Student: Here is the target, a head decoration protein from Eubacteriales: MSKRLDENLGTVGYDGLIVTNEPVADVVTVTLAASQGVLARGTVITGTAGGEMSAAAAALAATKAVYILADETDTGTGAAVTATAYRTGHFARNKLSTDGSYTLVAADEEIMRNAGILLSDALDY

The starting nanobody, numbered sequentially along its chain, is: EVQLVESGGGVVQPGGSLRLSCVASRITVSSSLMAWYRQTPGNQRDWLATIKTDGITYYADSVKGRFTVSRDNAKNTVYLQMNSLRPEDTALYYCRDYNNEYWGQGTLVTVSS

A model of the two together, with the target as the first chain:
């Protein structure tokens, strides 16, 4: 094993969102619809593929894209904004956010799993 | 078919009040992030207010303290209460459903003496 593999640990922004490095939390640039307020890191975002994403507020649709917002993002008051999101990875269920009080259900987690987003209950010590 | 229908627009004197309504069909307003926008000719739509599913609200600085967004889940309706109206509030007012990706057709508000 090389020391370069150990350098991947530098992505450890330790807020407990990413449970393990497998699968890799693959980052992409997405577009967020404006005027949603400030969206936290770990927000589940969804929308038509290639379009503007919004914080999930209800059951996910299998026909829409889904991501996990990587950085806190102020969606502003004007044009849609770009943001960094995870399209794959292994995340702590209790560190995810949605819009309001919606709680992800098993059907949502299957849609996310099919997209390469795995969830588990991480222990918070 | 999903529709958002705004109503309650009209002509009002400066300092007056209006309440706009956005009635939704085939979706539930309490399960979507809902917002009010307005547009003047030749300009982009300006965001005014958002109501989240848990009832938390956000406002643009230009309307803070004058406009209030609210929701009546039994009527499947989002409201915009507009007080202390000014001539610059003259616009076509839209509601937006973020999660279902729909806009209403708009209701016209004219503030003039």
């Amino acid at each position: 094993m090389s020391k370069r593999l150990d350098e991947n640990l530098g992505t450890v922004g330790y807020d407990g969102l990413i449970v393990t490095n497998e699968p890799v939390a693959d980052v992409v640039t997405v577009t967020l619809a404006a005027s949603q307020g400030v969206l936290a890191r770990g927000t589940v975002i969804t929308g038509t593929a290639g379009g503007e994403m919004s914080a999930a507020a209800a059951a996910l649709a299998a026909t829409k894209a889904v991501y996990i917002l990587a950085d806190e993002t102020d969606t502003g008051t004007g044009a849609a904004v770009t943001a960094t999101a995870y399209r794959t990875g292994h995340f702590a269920r209790n560190k995810l956010s949605t819009d309001g009080s919606y709680t992800l259900v098993a059907a949502d987690e299957e849609i996310m799993r099919n997209a390469g987003i795995l969830l588990s209950d991480a222990l918070d010590y | 078919e999903v529709q958002l229908v705004e109503s309650g627009g009209g002509v009002v004197q400066p300092g007056g009040s209006l309440r706009l309504s956005c009635v939704a069909s085939r979706i539930t307003v309490s399960s979507s992030l809902m917002a009010w926008y307005r547009q003047t000719p030749g300009n982009q739509r300006d965001w005014l207010a958002t109501i989240k599913t848990d009832g938390i609200t956000y406002y643009a600085d230009s309307v803070k303290g004058r406009f209030t967004v609210s929701r009546d889940n039994a009527k499947n309706t989002v409201y915009l209460q507009m007080n202390s109206l000014r001539p610059e509030d003259t616009a076509l007012y839209y509601c937006r459903d973020y999660n279902n990706e729909y806009w209403g057709q708009g209701t016209l508000v004219t503030v003039s003496s």

How does it sit?

Tutor: It rests mostly on target loops. In the binder's CDR2, K52 forms a salt bridge with target D99, which T53 hydrogen-bonds to and CDR1's L33 touches, while D54 meets target G100. Binder W47 and T50 reach target S35. In CDR3, R96 pairs with target E52, E101 pairs with target K64, and Y98 and N99 lie around target S54. All structures and binding changes here come from computer prediction, with nothing measured at the bench.

Student: What do the mutations T53->V and Y98->P do in the opening round?

Tutor: Predicted affinity falls, and the model cannot place the variant reliably. Binder T53 made hydrogen bonds with target D99, while Y98 lay against target A33, Q36 and S54 and bonded to the backbone of A34 and S35. Both substitutions remove a hydroxyl, and proline also constrains the loop, so either could be responsible.

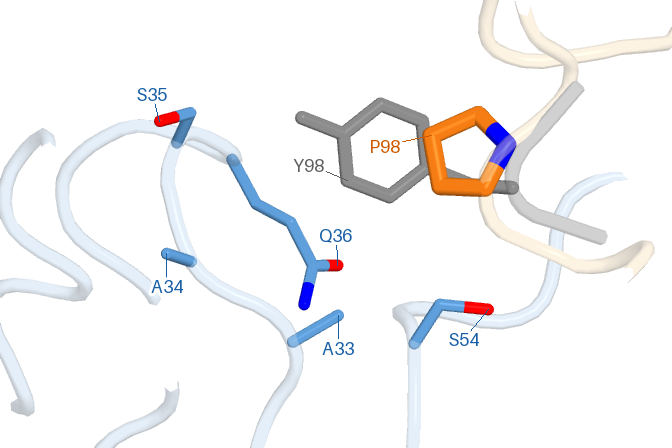
Y98->P overlaid on the earlier pose near target A33, Q36 and S54, with the old side chain gray, the new one orange and target residues blue. Each close-up shows one of several predicted models, with close polar atoms joined by dashes; only those that persist from model to model count as bonds in the text.

Student: What about N99->M in CDR3?

Tutor: It is predicted to bind more tightly and becomes the incumbent, the best design so far. Asparagine hydrogen-bonded to target S54 and the A55 backbone. Methionine gives those up to lie along target T46, A56, A57 and A58, keeping its backbone bond to K64. This alanine-rich patch apparently rewards nonpolar contact more than hydrogen bonding.

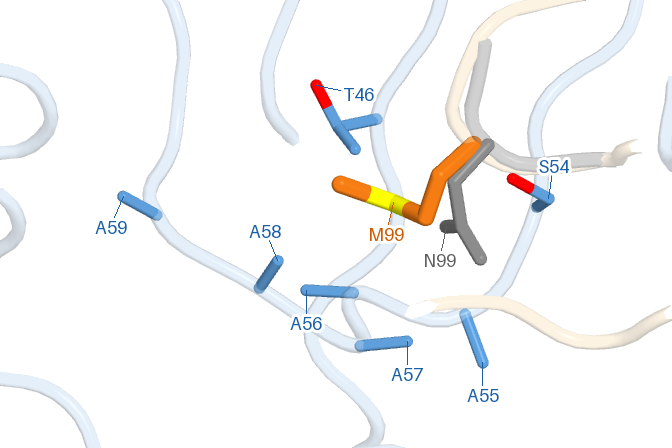
N99->M beside target T46 and A55 to A58.

Student: And L33->N in CDR1?

Tutor: Predicted affinity falls sharply, with no dependable binding pose. Leucine nestled against target Q36 and D99. Although those residues are polar, their carbon portions may favor a hydrophobic neighbor over an amide that is costly to take out of water.

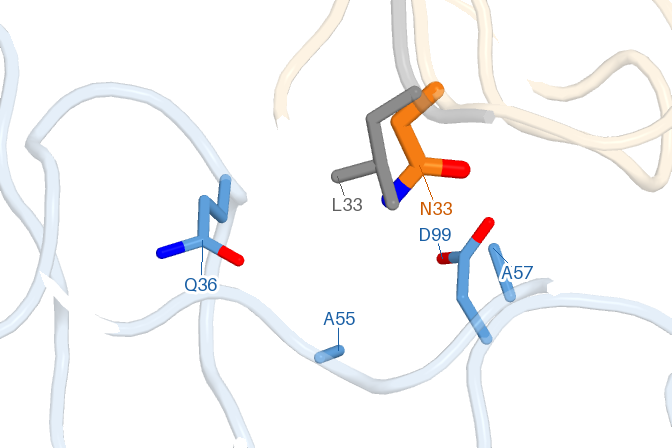
L33->N overlaid on the earlier pose near target Q36 and D99.

Student: How does E101->Y fare in CDR3?

Tutor: It is expected to be a much weaker binder, and its placement is uncertain. Glutamate touched target G47, hydrogen-bonded to the side chain and backbone of T48, and formed a salt bridge with K64. A bulky, neutral ring probably cannot replace that carboxylate.

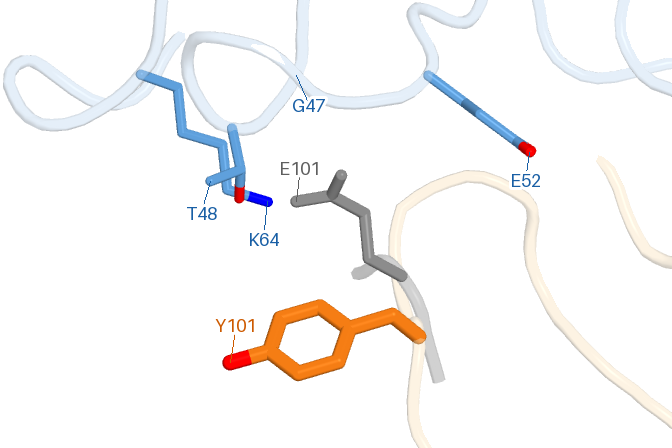
E101->Y overlaid on the earlier pose near target G47, T48 and K64.

Student: What if L33->A comes with R96->Q?

Tutor: The pair is far less likely to bind, by the model, which finds no convincing arrangement. Alanine shortens the side chain that met target Q36 and D99, and glutamine removes the charge that paired with target E52. Their separate costs are unknown.

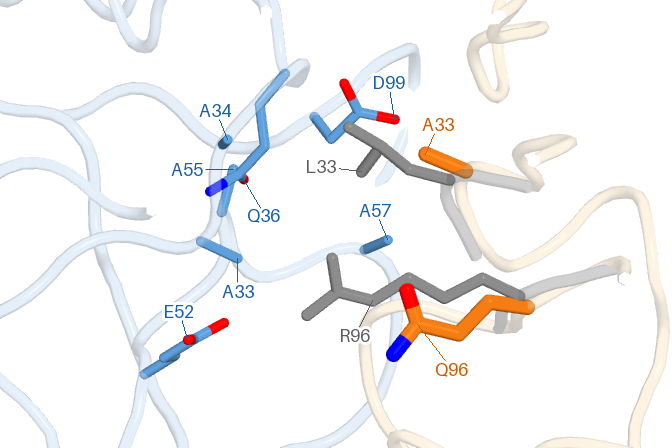
L33->A and R96->Q overlaid on the earlier pose near target Q36, E52 and D99.

Student: And L33->I together with D54->T?

Tutor: Predicted affinity rises greatly, and both mutations join the incumbent. Binder I33 still touches target Q36 and D99, T54 still touches target G100, and binder K52 gains a hydrogen bond to the target's Q36 backbone. Such similar contacts hardly explain so large a gain. Isoleucine may fit more snugly, or losing a negative charge near target D99 may help, but neither mutation is tested alone.

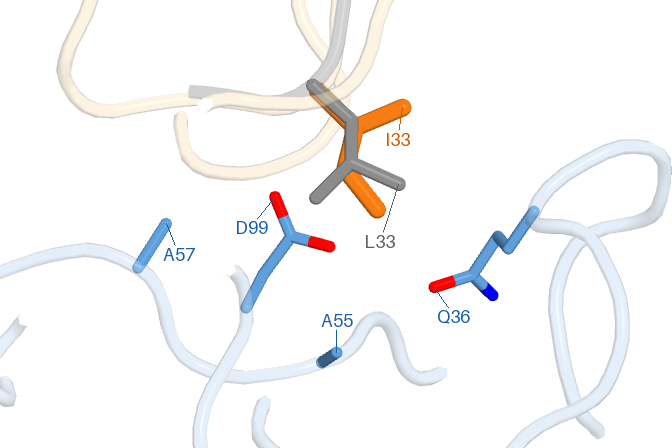
L33->I beside target Q36 and D99.

Student: What happens with K52->V in CDR2?

Tutor: The variant is predicted to bind much more weakly and has no trustworthy pose. Lysine linked two target loops, bonding to the Q36 backbone while forming a salt bridge with D99. Valine, short and uncharged, can do neither, which likely explains the loss.

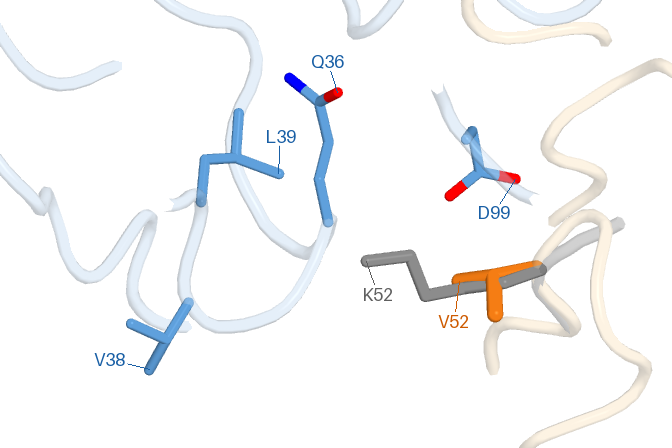
K52->V overlaid on the earlier pose near target Q36 and D99.

Student: How about R96->K?

Tutor: Predicted affinity falls steeply. Arginine formed a salt bridge with target E52, whereas lysine makes no consistent contact with the target. Positive charge alone seems insufficient, and arginine's longer reach and broad guanidinium group may be needed.

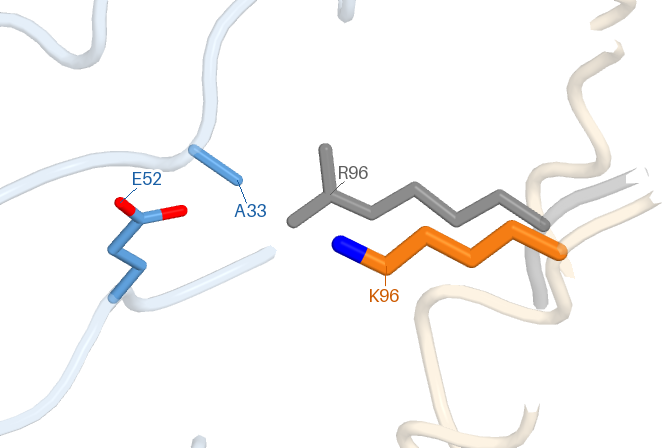
R96->K near target A33 and E52.

Student: What comes of I33->K with M99->N?

Tutor: By the model, binding becomes far less likely, and no clear pose emerges. Lysine puts a charge where isoleucine met target Q36 and D99, and asparagine replaces the methionine that covered target T46, A56 and A58. Undoing the methionine plausibly costs something, but the starting design docked with asparagine, so the lysine may contribute too.

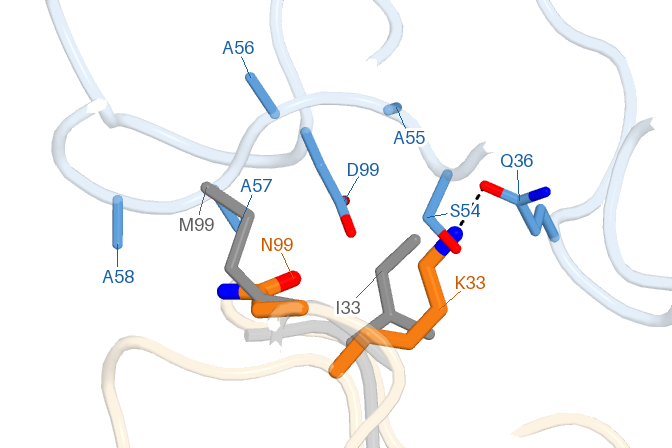
I33->K and M99->N near target Q36, A56, A58 and D99.

Student: And K52->E with Y58->E, both in CDR2?

Tutor: This is expected to be a far weaker binder, with its position unresolved. Binder K52 paired with target D99, which glutamate would probably repel. Binder Y58 rested on target G37, and its ring is lost too, so the blame cannot be divided.

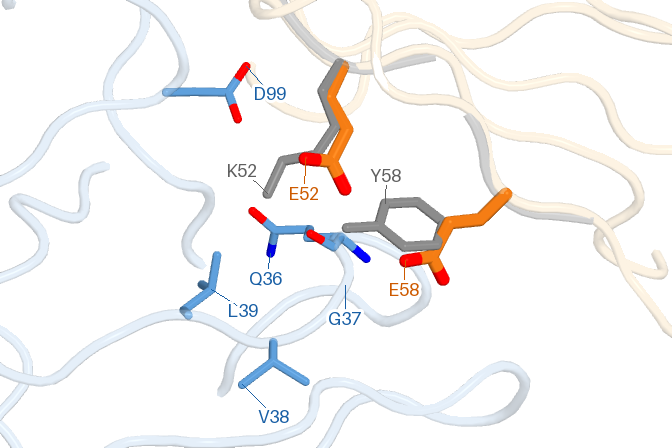
K52->E and Y58->E overlaid on the earlier pose near target Q36, G37 and D99.

Student: What does Y98->M do?

Tutor: It brings a large fall in predicted affinity, and the model settles on no firm pose. Tyrosine fitted against target A33, Q36 and S54 and hydrogen-bonded to the A34 backbone. Methionine offers nonpolar surface but neither ring nor hydroxyl, and either could matter.

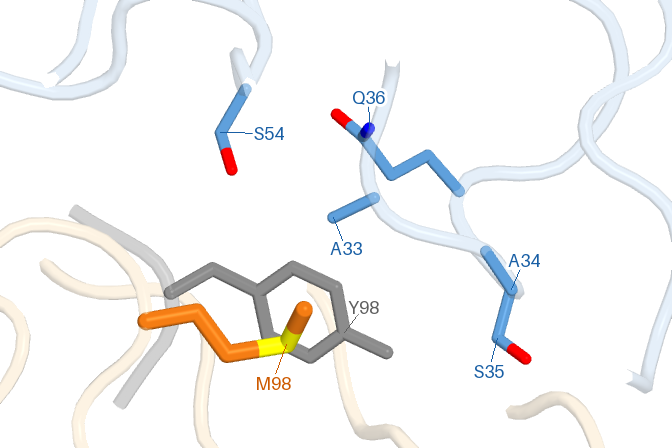
Y98->M near target A33, A34, Q36 and S54.

Student: How do K52->L and T53->Y fare together?

Tutor: They are predicted to bind far more weakly, without a reliable placement. Leucine cannot make lysine's salt bridge with target D99. Tyrosine may crowd the spot where threonine hydrogen-bonded to target D99 and the G100 backbone. Losing lysine was already costly with valine, so this says little about tyrosine itself.

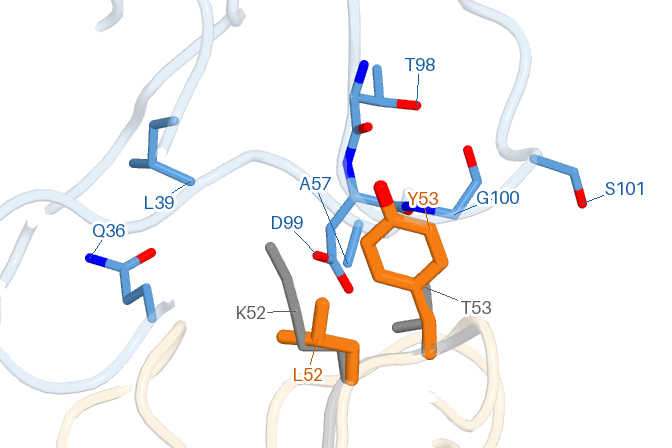
K52->L and T53->Y overlaid on the earlier pose near target Q36, D99 and G100.

Student: And M99->L?

Tutor: Predicted affinity falls, so methionine stays. Leucine keeps the backbone bond to target K64 and touches A57 and A58, but loses T46 and A56. Hydrophobicity seems only part of the requirement, as methionine's longer, unbranched chain may follow this surface better.

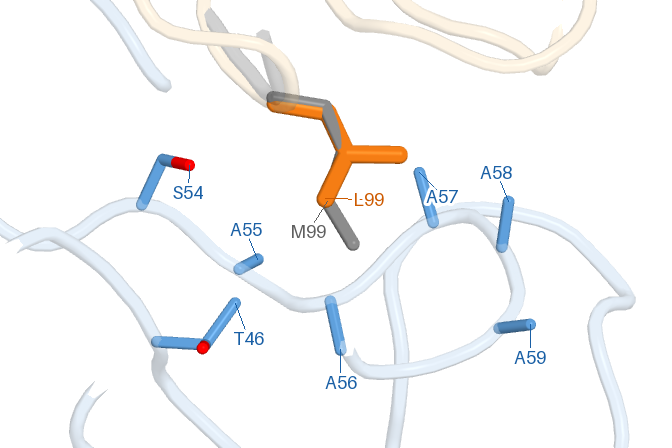
M99->L beside target T46 and A56 to A58.

Student: What about Y98->F?

Tutor: The model rates it much less likely to bind and cannot dock it with confidence. Phenylalanine retains the ring that met target A33, Q36 and S54, and lacks only the hydroxyl. That points to the hydrogen bond with the target's A34 backbone as important.

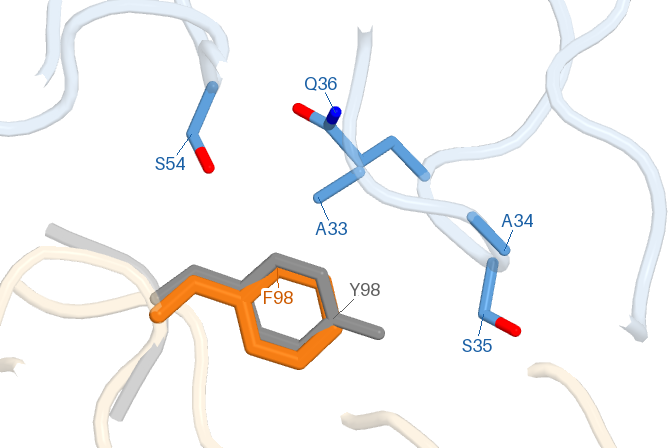
Y98->F near target A33, A34, Q36 and S54.

Student: And Y98->K?

Tutor: It is expected to be a much weaker binder, again with an uncertain pose. Lysine can donate hydrogen bonds, but it brings a flexible, charged chain to the uncharged site at target A33, A34 and Q36. Taken with methionine and phenylalanine, this suggests the site wants a hydroxyl held in place by a ring.

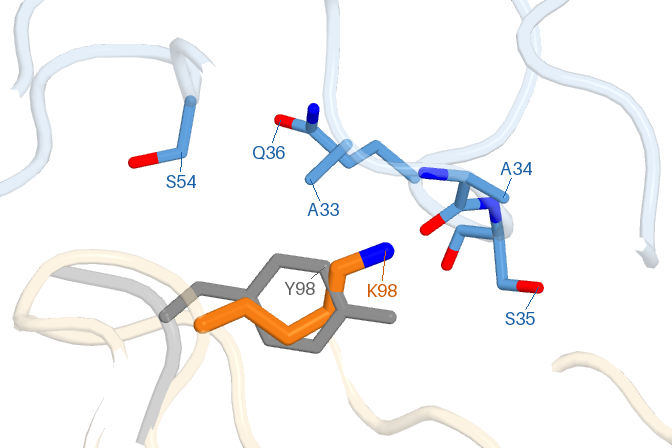
Y98->K overlaid on the earlier pose near target A33, A34 and Q36.

Student: What does Y58->N do?

Tutor: Predicted affinity falls a long way. Tyrosine lay against target G37, while asparagine has no lasting target contact, and binder T53 also loses its bond to the target's G100 backbone. Glycine leaves its backbone exposed for a ring to rest on, and that support may steady the rest of CDR2.

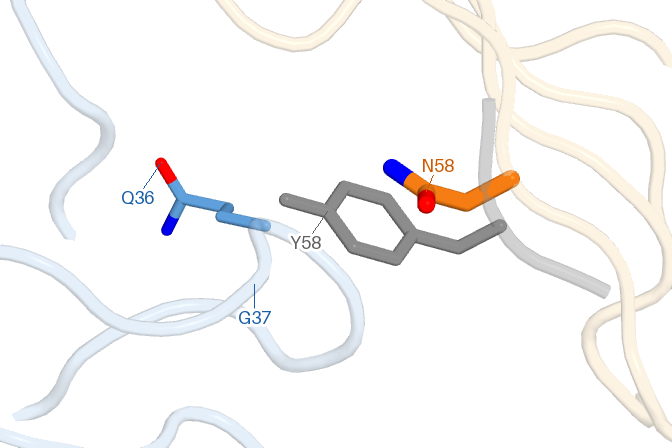
Y58->N near target Q36 and G37.

Student: Where does that leave the design?

Tutor: The best overall carries L33->I, D54->T and N99->M. It is predicted to bind far more tightly than the start, with moderate confidence in the modelled interface. Its sequence is: EVQLVESGGGVVQPGGSLRLSCVASRITVSSSIMAWYRQTPGNQRDWLATIKTTGITYYADSVKGRFTVSRDNAKNTVYLQMNSLRPEDTALYYCRDYMNEYWGQGTLVTVSS

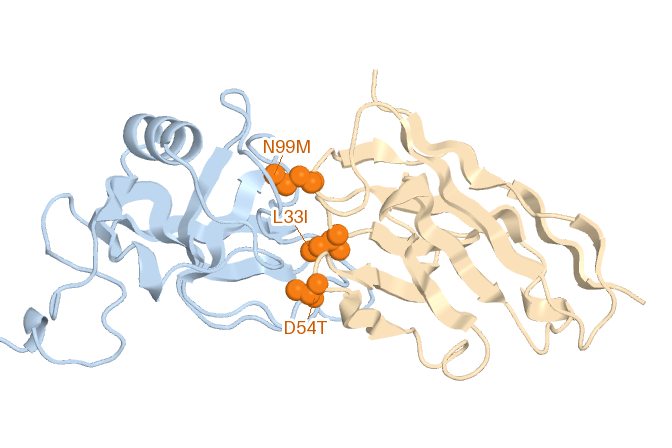
The final complex, with the target pale blue, the binder pale orange and side chains that differ from the start as orange spheres.

Student: So what does this target want from a binder?

Tutor: The predictions favor three charge pairs: binder K52 with target D99, binder R96 with target E52, and binder E101 with target K64. They favor tyrosine at binder 98 to bond with the target's A34 backbone, and at binder 58 to cover target G37. Nonpolar contact comes best from methionine at binder 99, along target T46, A56 and A58, and from a branched hydrophobic residue at binder 33.

The favored design also has threonines at binder 53 and 54 beside target D99 and G100, though neither is changed alone, and keeps W47 and T50 at target S35, which go untested. The predictions argue against removing those paired charges or putting a polar residue at binder 33. Even conservative swaps, such as lysine for R96, phenylalanine for Y98 or leucine for M99, lower predicted affinity.